Student: The target is a bacterial transposase putative helix-turn-helix domain-containing protein.

Target sequence: MLKFSYKFRLYPNKTHLQKLESTLELSRELYNSALLHRISAWQKARYHVTYTEQANSLVEVKQVRPEFEEVHSQVLQDVLRRLDKNFRAFFRRLGNGEKPGFPRFKGRNWYKSFCYPQSGWQFLGDRKIQISKIGIIRVKVLVSMLLG

Starting minibinder sequence: QKWKNFPSAHIEWGPKGPFYLPVSVINNEEYEKEVLKEFEESVEESFEGDDEDEETKEYKEDLAEELGITVEELEKLKEKYGKDFFDVIVALLQ

A model of the two together, with the target as the first chain:
């Protein structure tokens, strides 16, 4: 049985593109700030900051920087889950005696995606996708084959 | 009215600036039919008419890349196969 991989090429207008780019940059900033938070807490107090603690702090992040309210909440939560997953992988490799890779700060060339992990998006058909906080964007479908 | 949801939506930047939404294949025959129909419509739209805007050029480049051929070769396939063009594209992906 052949499997197909599908990609939707987005054709955003200027307003949508600005919102997409802003979302990406804010996601990168949150990731790096959350990483710094974990590093500082460990260096100063040997304290392991948890995902739940960082996710709960999103309320305060939005109060200090209102632009984060223009990003779907699950997108921001996913940023923090990516960081948590990277730390879990680091500790797993360390515990297995493997060469551990400590999570790194992300420059713009190394942070190129964000994710709606569950809600906030919908494929409308007729070559349109609805993305929460962004809008409805024209798309074209590309198919590629995954060979087994 | 059915929702056409994937488990997650990844918005990713490619080299050309347009965004990709990487989509995992889901083993659901009805769902795959709908996505393949949207693929066919995307191809048909891009090869329709005389004018070629930047959006269409970018799509043709991406399609040719997925097929492992040049845009010139892709255009020749359209000219050669006409109405059967999409079937040829699907065959090349298999």
């Amino acid at each position: 049985m052949l499997k197909f991989s599908y990609k939707f090429r987005l054709y955003p207008n200027k307003t949508h593109l600005q919102k997409l780019e802003s979302t990406l940059e804010l996601s990168r900033e949150l990731y790096n700030s959350a990483l710094l938070h974990r590093i500082s807490a460990w260096q100063k107090a040997r304290y392991h900051v948890t995902y739940t603690e960082q996710a709960n702090s999103l309320v305060e992040v939005k109060q200090v920087r209102p632009e984060f309210e223009e990003v779907h909440s699950q997108v921001l939560q996913d940023v923090l889950r990516r960081l948590d997953k990277n730390f879990r992988a680091f500790f797993r490799r360390l515990g297995n005696g493997e060469k551990p890779g400590f999570p790194r700060f992300k420059g713009r060339n190394w942070y190129k995606s964000f994710c709606y992990p569950q809600s906030g998006w919908q494929f409308l058909g007729d070559r349109k996708i609805q993305i929460s906080k962004i809008g409805i964007i024209r798309v074209k479908v590309l198919v590629s084959m995954l060979l087994g | 009215q059915k929702w056409k949801n994937f488990p997650s939506a990844h918005i990713e930047w490619g080299p050309k600036g347009p965004f990709y939404l990487p989509v995992s294949v889901i083993n659901n025959e009805e769902y795959e039919k709908e996505v393949l129909k949207e693929f066919e419509e995307s191809v048909e739209e891009s090869f329709e008419g005389d004018d070629e805007d930047e959006e269409t050029k970018e799509y043709k480049e991406d399609l040719a890349e997925e097929l492992g051929i040049t845009v010139e070769e892709l255009e020749k396939l359209k000219e050669k196969y006409g109405k059967d063009f999409f079937d040829v594209i699907v065959a090349l992906l298999q």

Tutor: All structures and binding effects here are computed predictions, not experimental findings.

Student: In the first trial, would the binder changes E41D and E55R be a gain or a loss for binding?

Tutor: Neither one, by prediction, so the starting design remains the parent sequence, the best so far on which each trial builds. Binder position 41 only grazes target R127 either way. R55 gives up a salt bridge and puts a like charge near target R138, but it stays against target Y11 and adds a backbone hydrogen bond there, which may compensate.

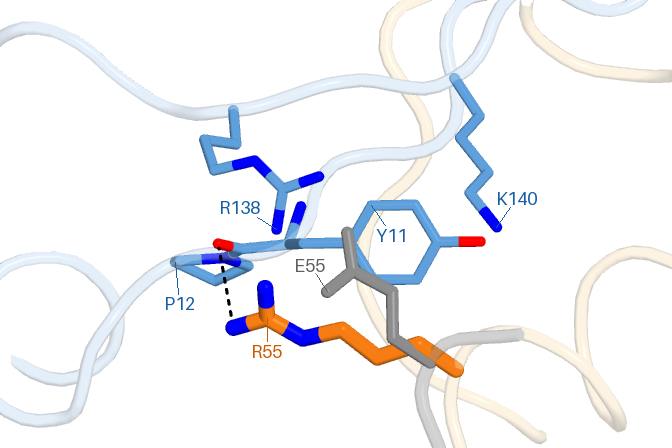
E55R is shown with the old side chain in gray, the new one in orange, and target Y11, P12, R138 and K140 in blue. These views use one predicted model apiece and draw its polar contacts as dashes; the text goes by what most predictions agree on, which may be fewer bonds.

Student: Does binding survive F19H and P22Q intact?

Tutor: Yes, predicted binding is about the same, and the parent sequence stays. Both old residues make only marginal contact. H19 hydrogen-bonds to target R9 and the backbone of target L10, and Q22 to target S5. These added contacts don't explain the unchanged result.

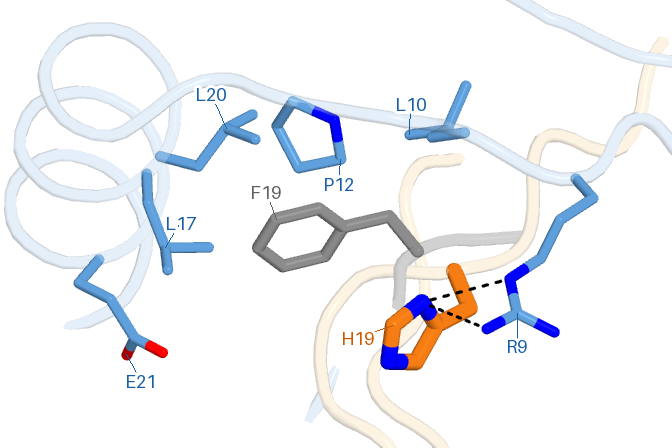
F19H is shown with target R9, L10, P12 and their neighbours.

Student: What is your verdict on F6Y with I11E: a help, a hindrance, or neither?

Tutor: A large predicted hindrance, so both are dropped. In the parent sequence, F6 rests on target W121, and I11 against target L10 and F114. The variant cannot be placed reliably on the target. Burying a charge among hydrophobic residues is a plausible cause, though F6Y may contribute.

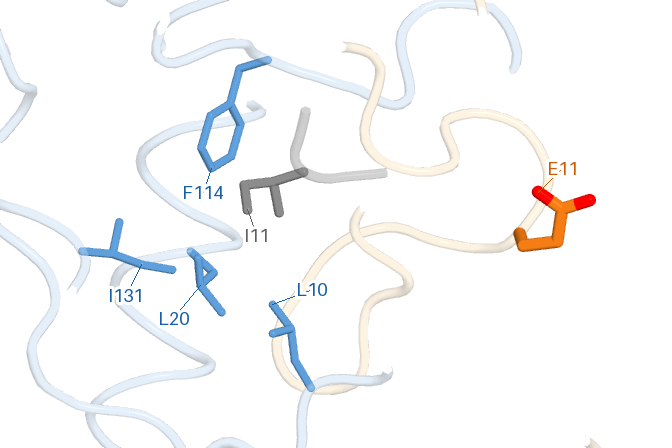
I11E is laid onto the parent sequence's pose, beside target L10, L20, F114 and I131.

Student: Would L21V be a gain or a loss?

Tutor: Neither is predicted, and the parent sequence keeps L21. Either side chain, on the binder's second strand, only skims target Y6 and K7. Binder E55 picks up a salt bridge with target K140, to no evident benefit.

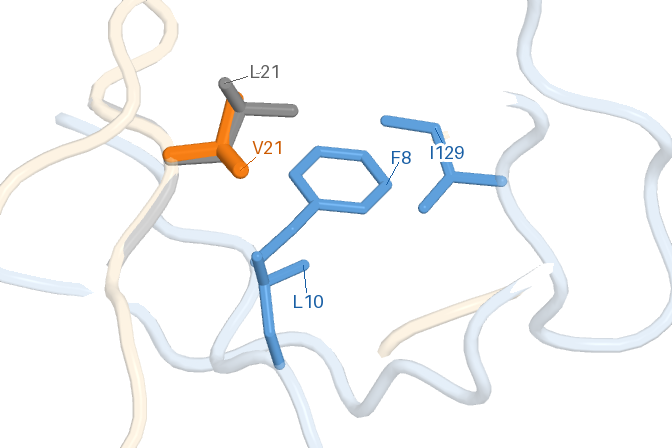
L21V is shown with target F8, L10 and I129.

Student: Does binding come through P22N and S42D intact?

Tutor: Yes, and it is predicted to improve, so this becomes the parent sequence. In the binder's first helix, D42 keeps the serine's packing against target K140 and its hydrogen bond to the target V141 backbone, while adding a salt bridge with target R127. Binder position 22 remains peripheral, and contacts around binder I11 and W13 rearrange. An acid seems well suited to this basic patch, but neither change is tested alone.

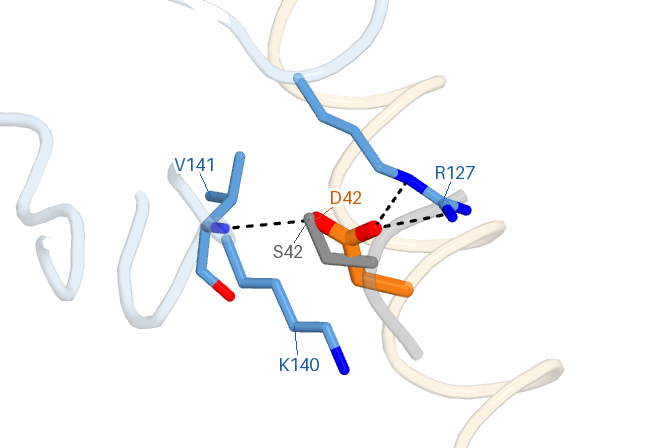
S42D is shown with target R127, K140 and V141.

Student: Are F6A and E66Y a help, a hindrance, or neither?

Tutor: A hindrance to predicted binding, and neither is kept. Binder F6 lies against target S119 and W121, whereas the small alanine meets target Q118 instead. Y66 still touches target V143 but loses the glutamate's salt bridge with target K7. Either loss could matter.

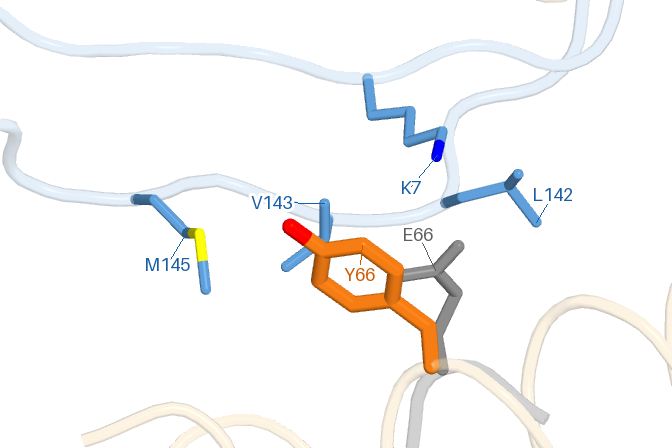
E66Y is shown with target K7, L142, V143 and M145.

Student: Would A9V with Y59F be a gain or a loss?

Tutor: A predicted loss, so the parent sequence stands. V9 preserves the alanine's backbone pairing with target Y116 and contact with target W121, but binder F6 loses its hold on that tryptophan. F59 still sits against target K140 and L142, yet lacks the hydroxyl that bonds to the target V141 backbone. The two effects cannot be separated here.

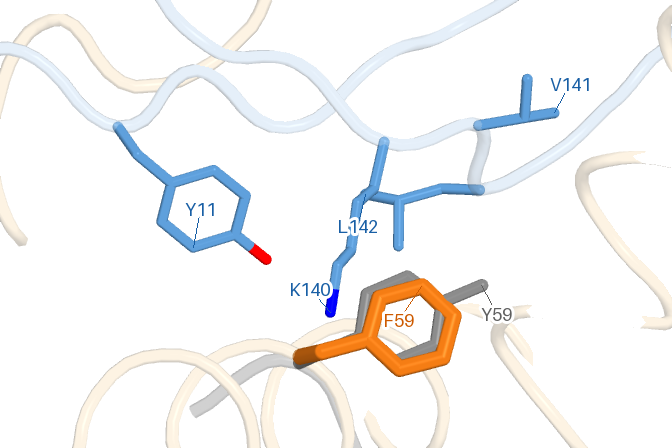
Y59F is shown with target Y11, K140, V141 and L142.

Student: Does binding survive D62Y intact?

Tutor: No, it weakens greatly in the prediction, and D62 stays. From the binder's second helix, the aspartate forms a salt bridge with target R9 and touches target L142. Tyrosine retains only the packing against R9, which suggests that bulk cannot replace charge pairing here.

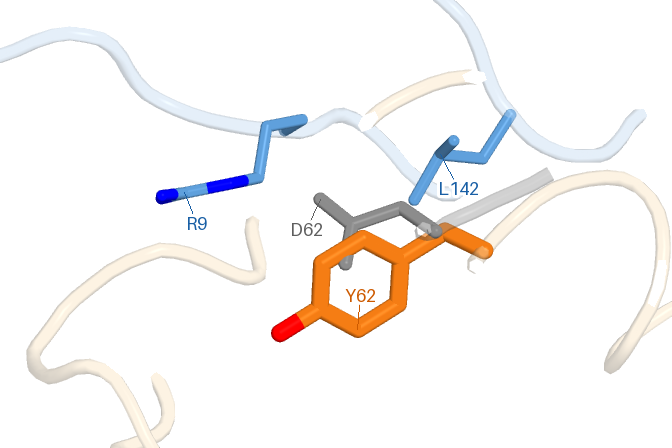
D62Y is shown with target R9 and L142.

Student: How do you judge E55L: a help, a hindrance, or neither?

Tutor: A severe predicted hindrance, so it is discarded. E55 contacts target Y11 and pairs with target R138, while the leucine variant has no dependable bound structure. Since arginine is tolerated alongside E41D, this position may need a long polar side chain more than that particular salt bridge.

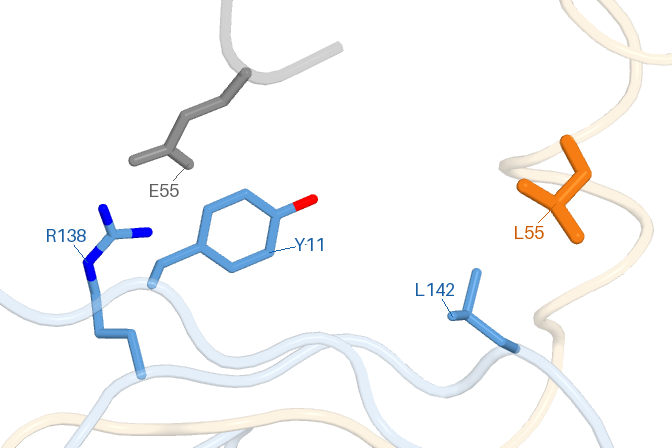
E55L is laid onto the parent sequence's pose, beside target Y11, R138 and L142.

Student: Would E32F be a gain or a loss?

Tutor: A predicted gain, and it joins the parent sequence. E32, in the binder's first helix, leans on target F4. Phenylalanine reaches both F4 and Y6 of the target, with a backbone hydrogen bond to the latter. A ring probably suits this aromatic surface better than a carboxylate, which prefers water.

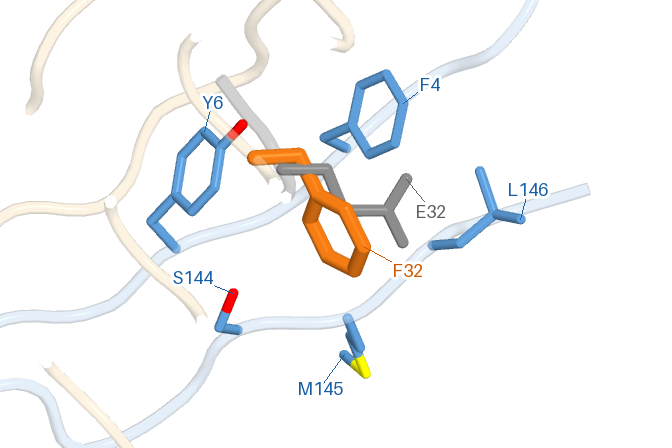
E32F is shown with target F4, Y6, M145 and their neighbours.

Student: Does binding stay intact with E55W?

Tutor: No, modelled binding weakens sharply, and E55 is retained. Tryptophan trades the contacts with target Y11 and R138 for packing against target R9, and the binder shifts. Binder W3 finds new partners, but binder F6, V25 and Y31 lose contact with target W121, Y6 and F123, respectively. Again, a hydrophobic residue seems ill suited to position 55.

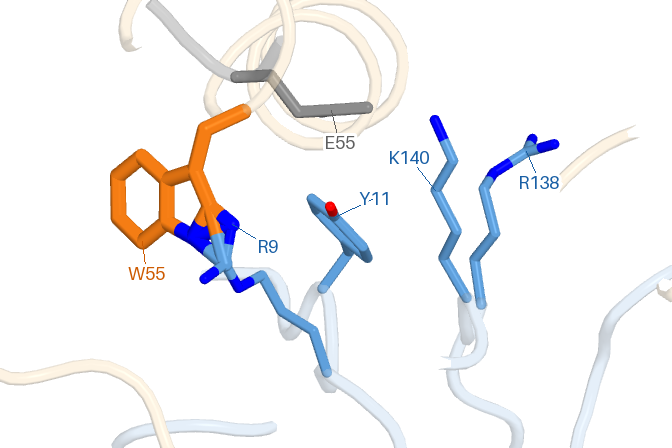
E55W is shown with target R9, Y11, R138 and K140.

Student: What is the verdict on W3H with I11Y: help, hindrance, or neither?

Tutor: A predicted hindrance, so the parent sequence is unchanged. W3 brushes target Q122, and H3 has no lasting contact. Y11 on the binder keeps the backbone pairing with target F114, but exchanges the isoleucine's contacts with target Y116 and I131 for target L10. Binder F6 also leaves target W121. Tyrosine may fit this hydrophobic patch less well, although W3H could share responsibility.

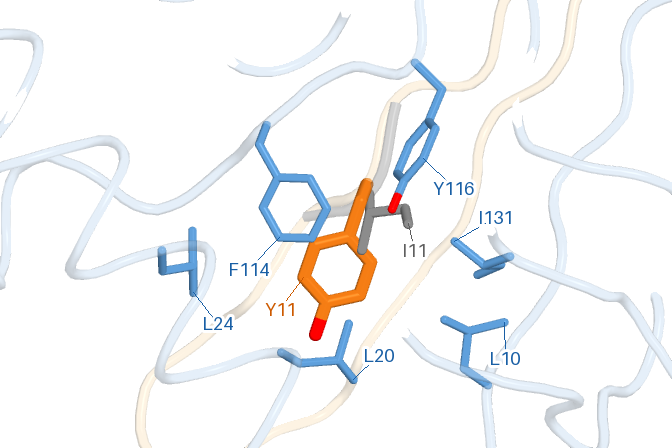
I11Y is shown with target L10, L20, L24, F114, Y116 and I131.

Student: Would Y20F with L21V be a gain or a loss?

Tutor: A gain in predicted binding, and both enter the parent sequence. Y20 lies against target R9, whereas F20 nestles among target F8, L10, W121, I129 and I131 and pairs its backbone with F8. Binder P18 also gains backbone pairing with target L10, while binder position 21 moves from that leucine to target K7. Removing the hydroxyl plausibly lets the ring enter a hydrophobic pocket. L21V alone makes little difference, which points to Y20F, though that comparison uses an earlier parent sequence.

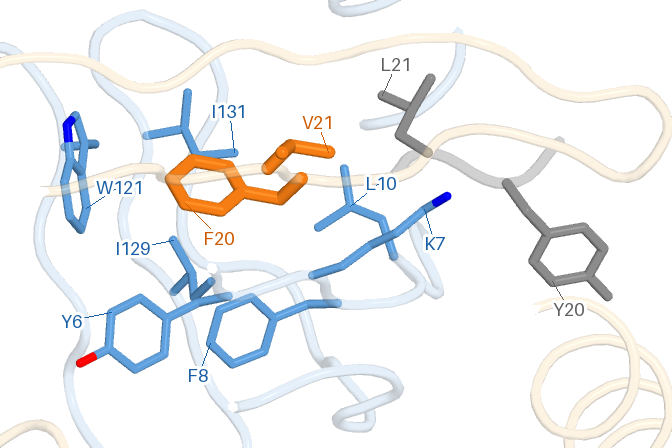
Y20F and L21V are shown with the old binder laid onto the new pose, near target K7, F8, L10, W121, I129 and I131.

Student: Does binding survive F20P intact?

Tutor: No, it is predicted to weaken greatly, so F20 stays. Proline gives up the pocket and makes only glancing contact with target K7 and F8. The backbone bonds from binder positions 20 and 18 to target F8 and L10 disappear. Proline has neither an aromatic ring nor a backbone NH, so it probably undermines packing and strand pairing together.

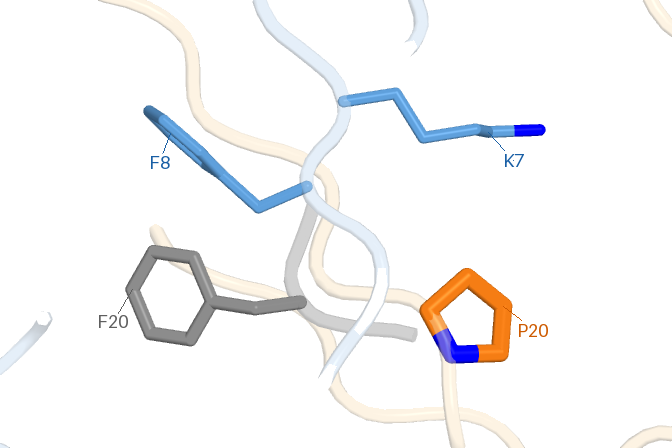
F20P is shown with the old binder laid onto the new pose, near target K7 and F8.

Student: Is E38H a help, a hindrance, or neither?

Tutor: A hindrance, by prediction, and it is not kept. E38 lies along target F123 and the loop from G125 to R127, hydrogen-bonding to the backbone at D126 and R127. Histidine keeps only the F123 contact. A new salt bridge from binder E41 to target R127 apparently cannot make up the difference.

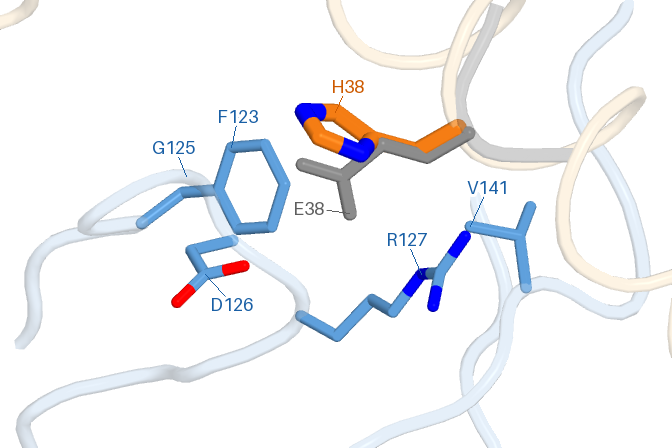
E38H is shown with target F123, G125, D126, R127 and V141.

Student: Would E38D be a gain or a loss?

Tutor: Neither one in the predictions, so the parent sequence keeps E38. The shorter aspartate loses contact with target F123, G125 and D126 but still bonds to the target R127 backbone. Binder E41 gains the same salt bridge as with histidine, so a carboxylate holding the loop's backbone is the likelier reason this change is tolerated.

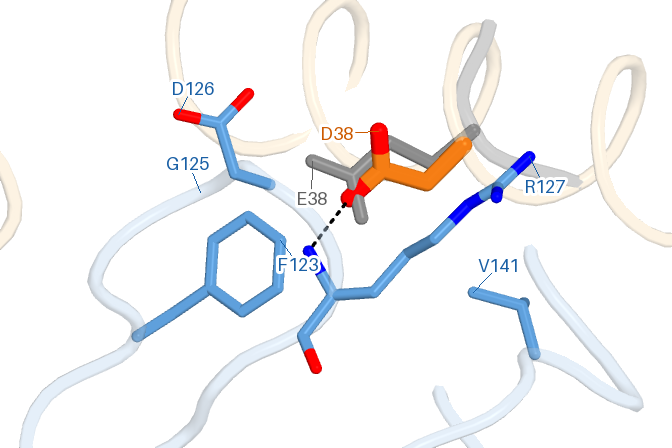
E38D is shown with target F123, G125, D126, R127 and V141.

Student: Which design is best overall?

Tutor: The one carrying Y20F, L21V, P22N, E32F and S42D. It is predicted to bind far better than the starting design, and its interface is modelled with confidence.

Final sequence: QKWKNFPSAHIEWGPKGPFFVNVSVINNEEYFKEVLKEFEEDVEESFEGDDEDEETKEYKEDLAEELGITVEELEKLKEKYGKDFFDVIVALLQ

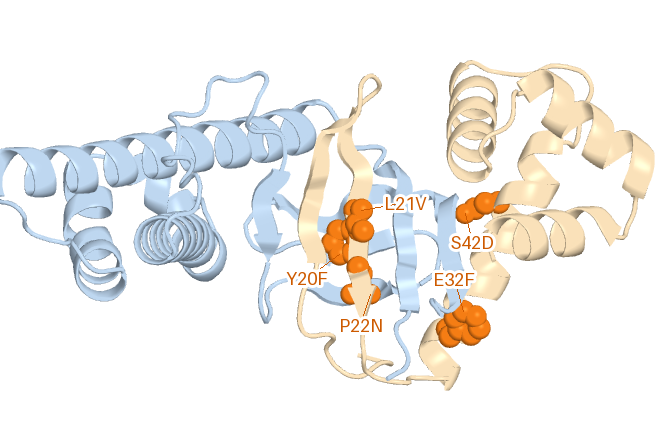
The final complex is shown with the target in pale blue, the binder in pale orange, and side chains that differ from the start as orange spheres.

Student: What does this target want from a binder?

Tutor: The predictions favor binder strands that pair with the target's backbone, through A9, I11 and W13 on one strand and P18, F20, N22 and S24 on the other. They favor hydrophobic side chains on the target's nonpolar surfaces: binder F20 in the pocket around target F8 and W121, binder I11 beside target F114, and binder F32 against target F4 and Y6.

Along the binder's helices, they favor acids facing the target's basic regions: D62 at target R9, D42 at target R127, and glutamate or aspartate at position 38 for that arginine's backbone. Binder position 55 appears to need a long, charged side chain. Binder F6, Y59 and E66 look worth keeping, though their evidence, like that for I11 and D42, comes from paired changes.

The predictions disfavor proline at binder position 20, histidine at 38, leucine or tryptophan at 55, tyrosine at 62 and, less certainly, a charge or a bulky polar ring at 11.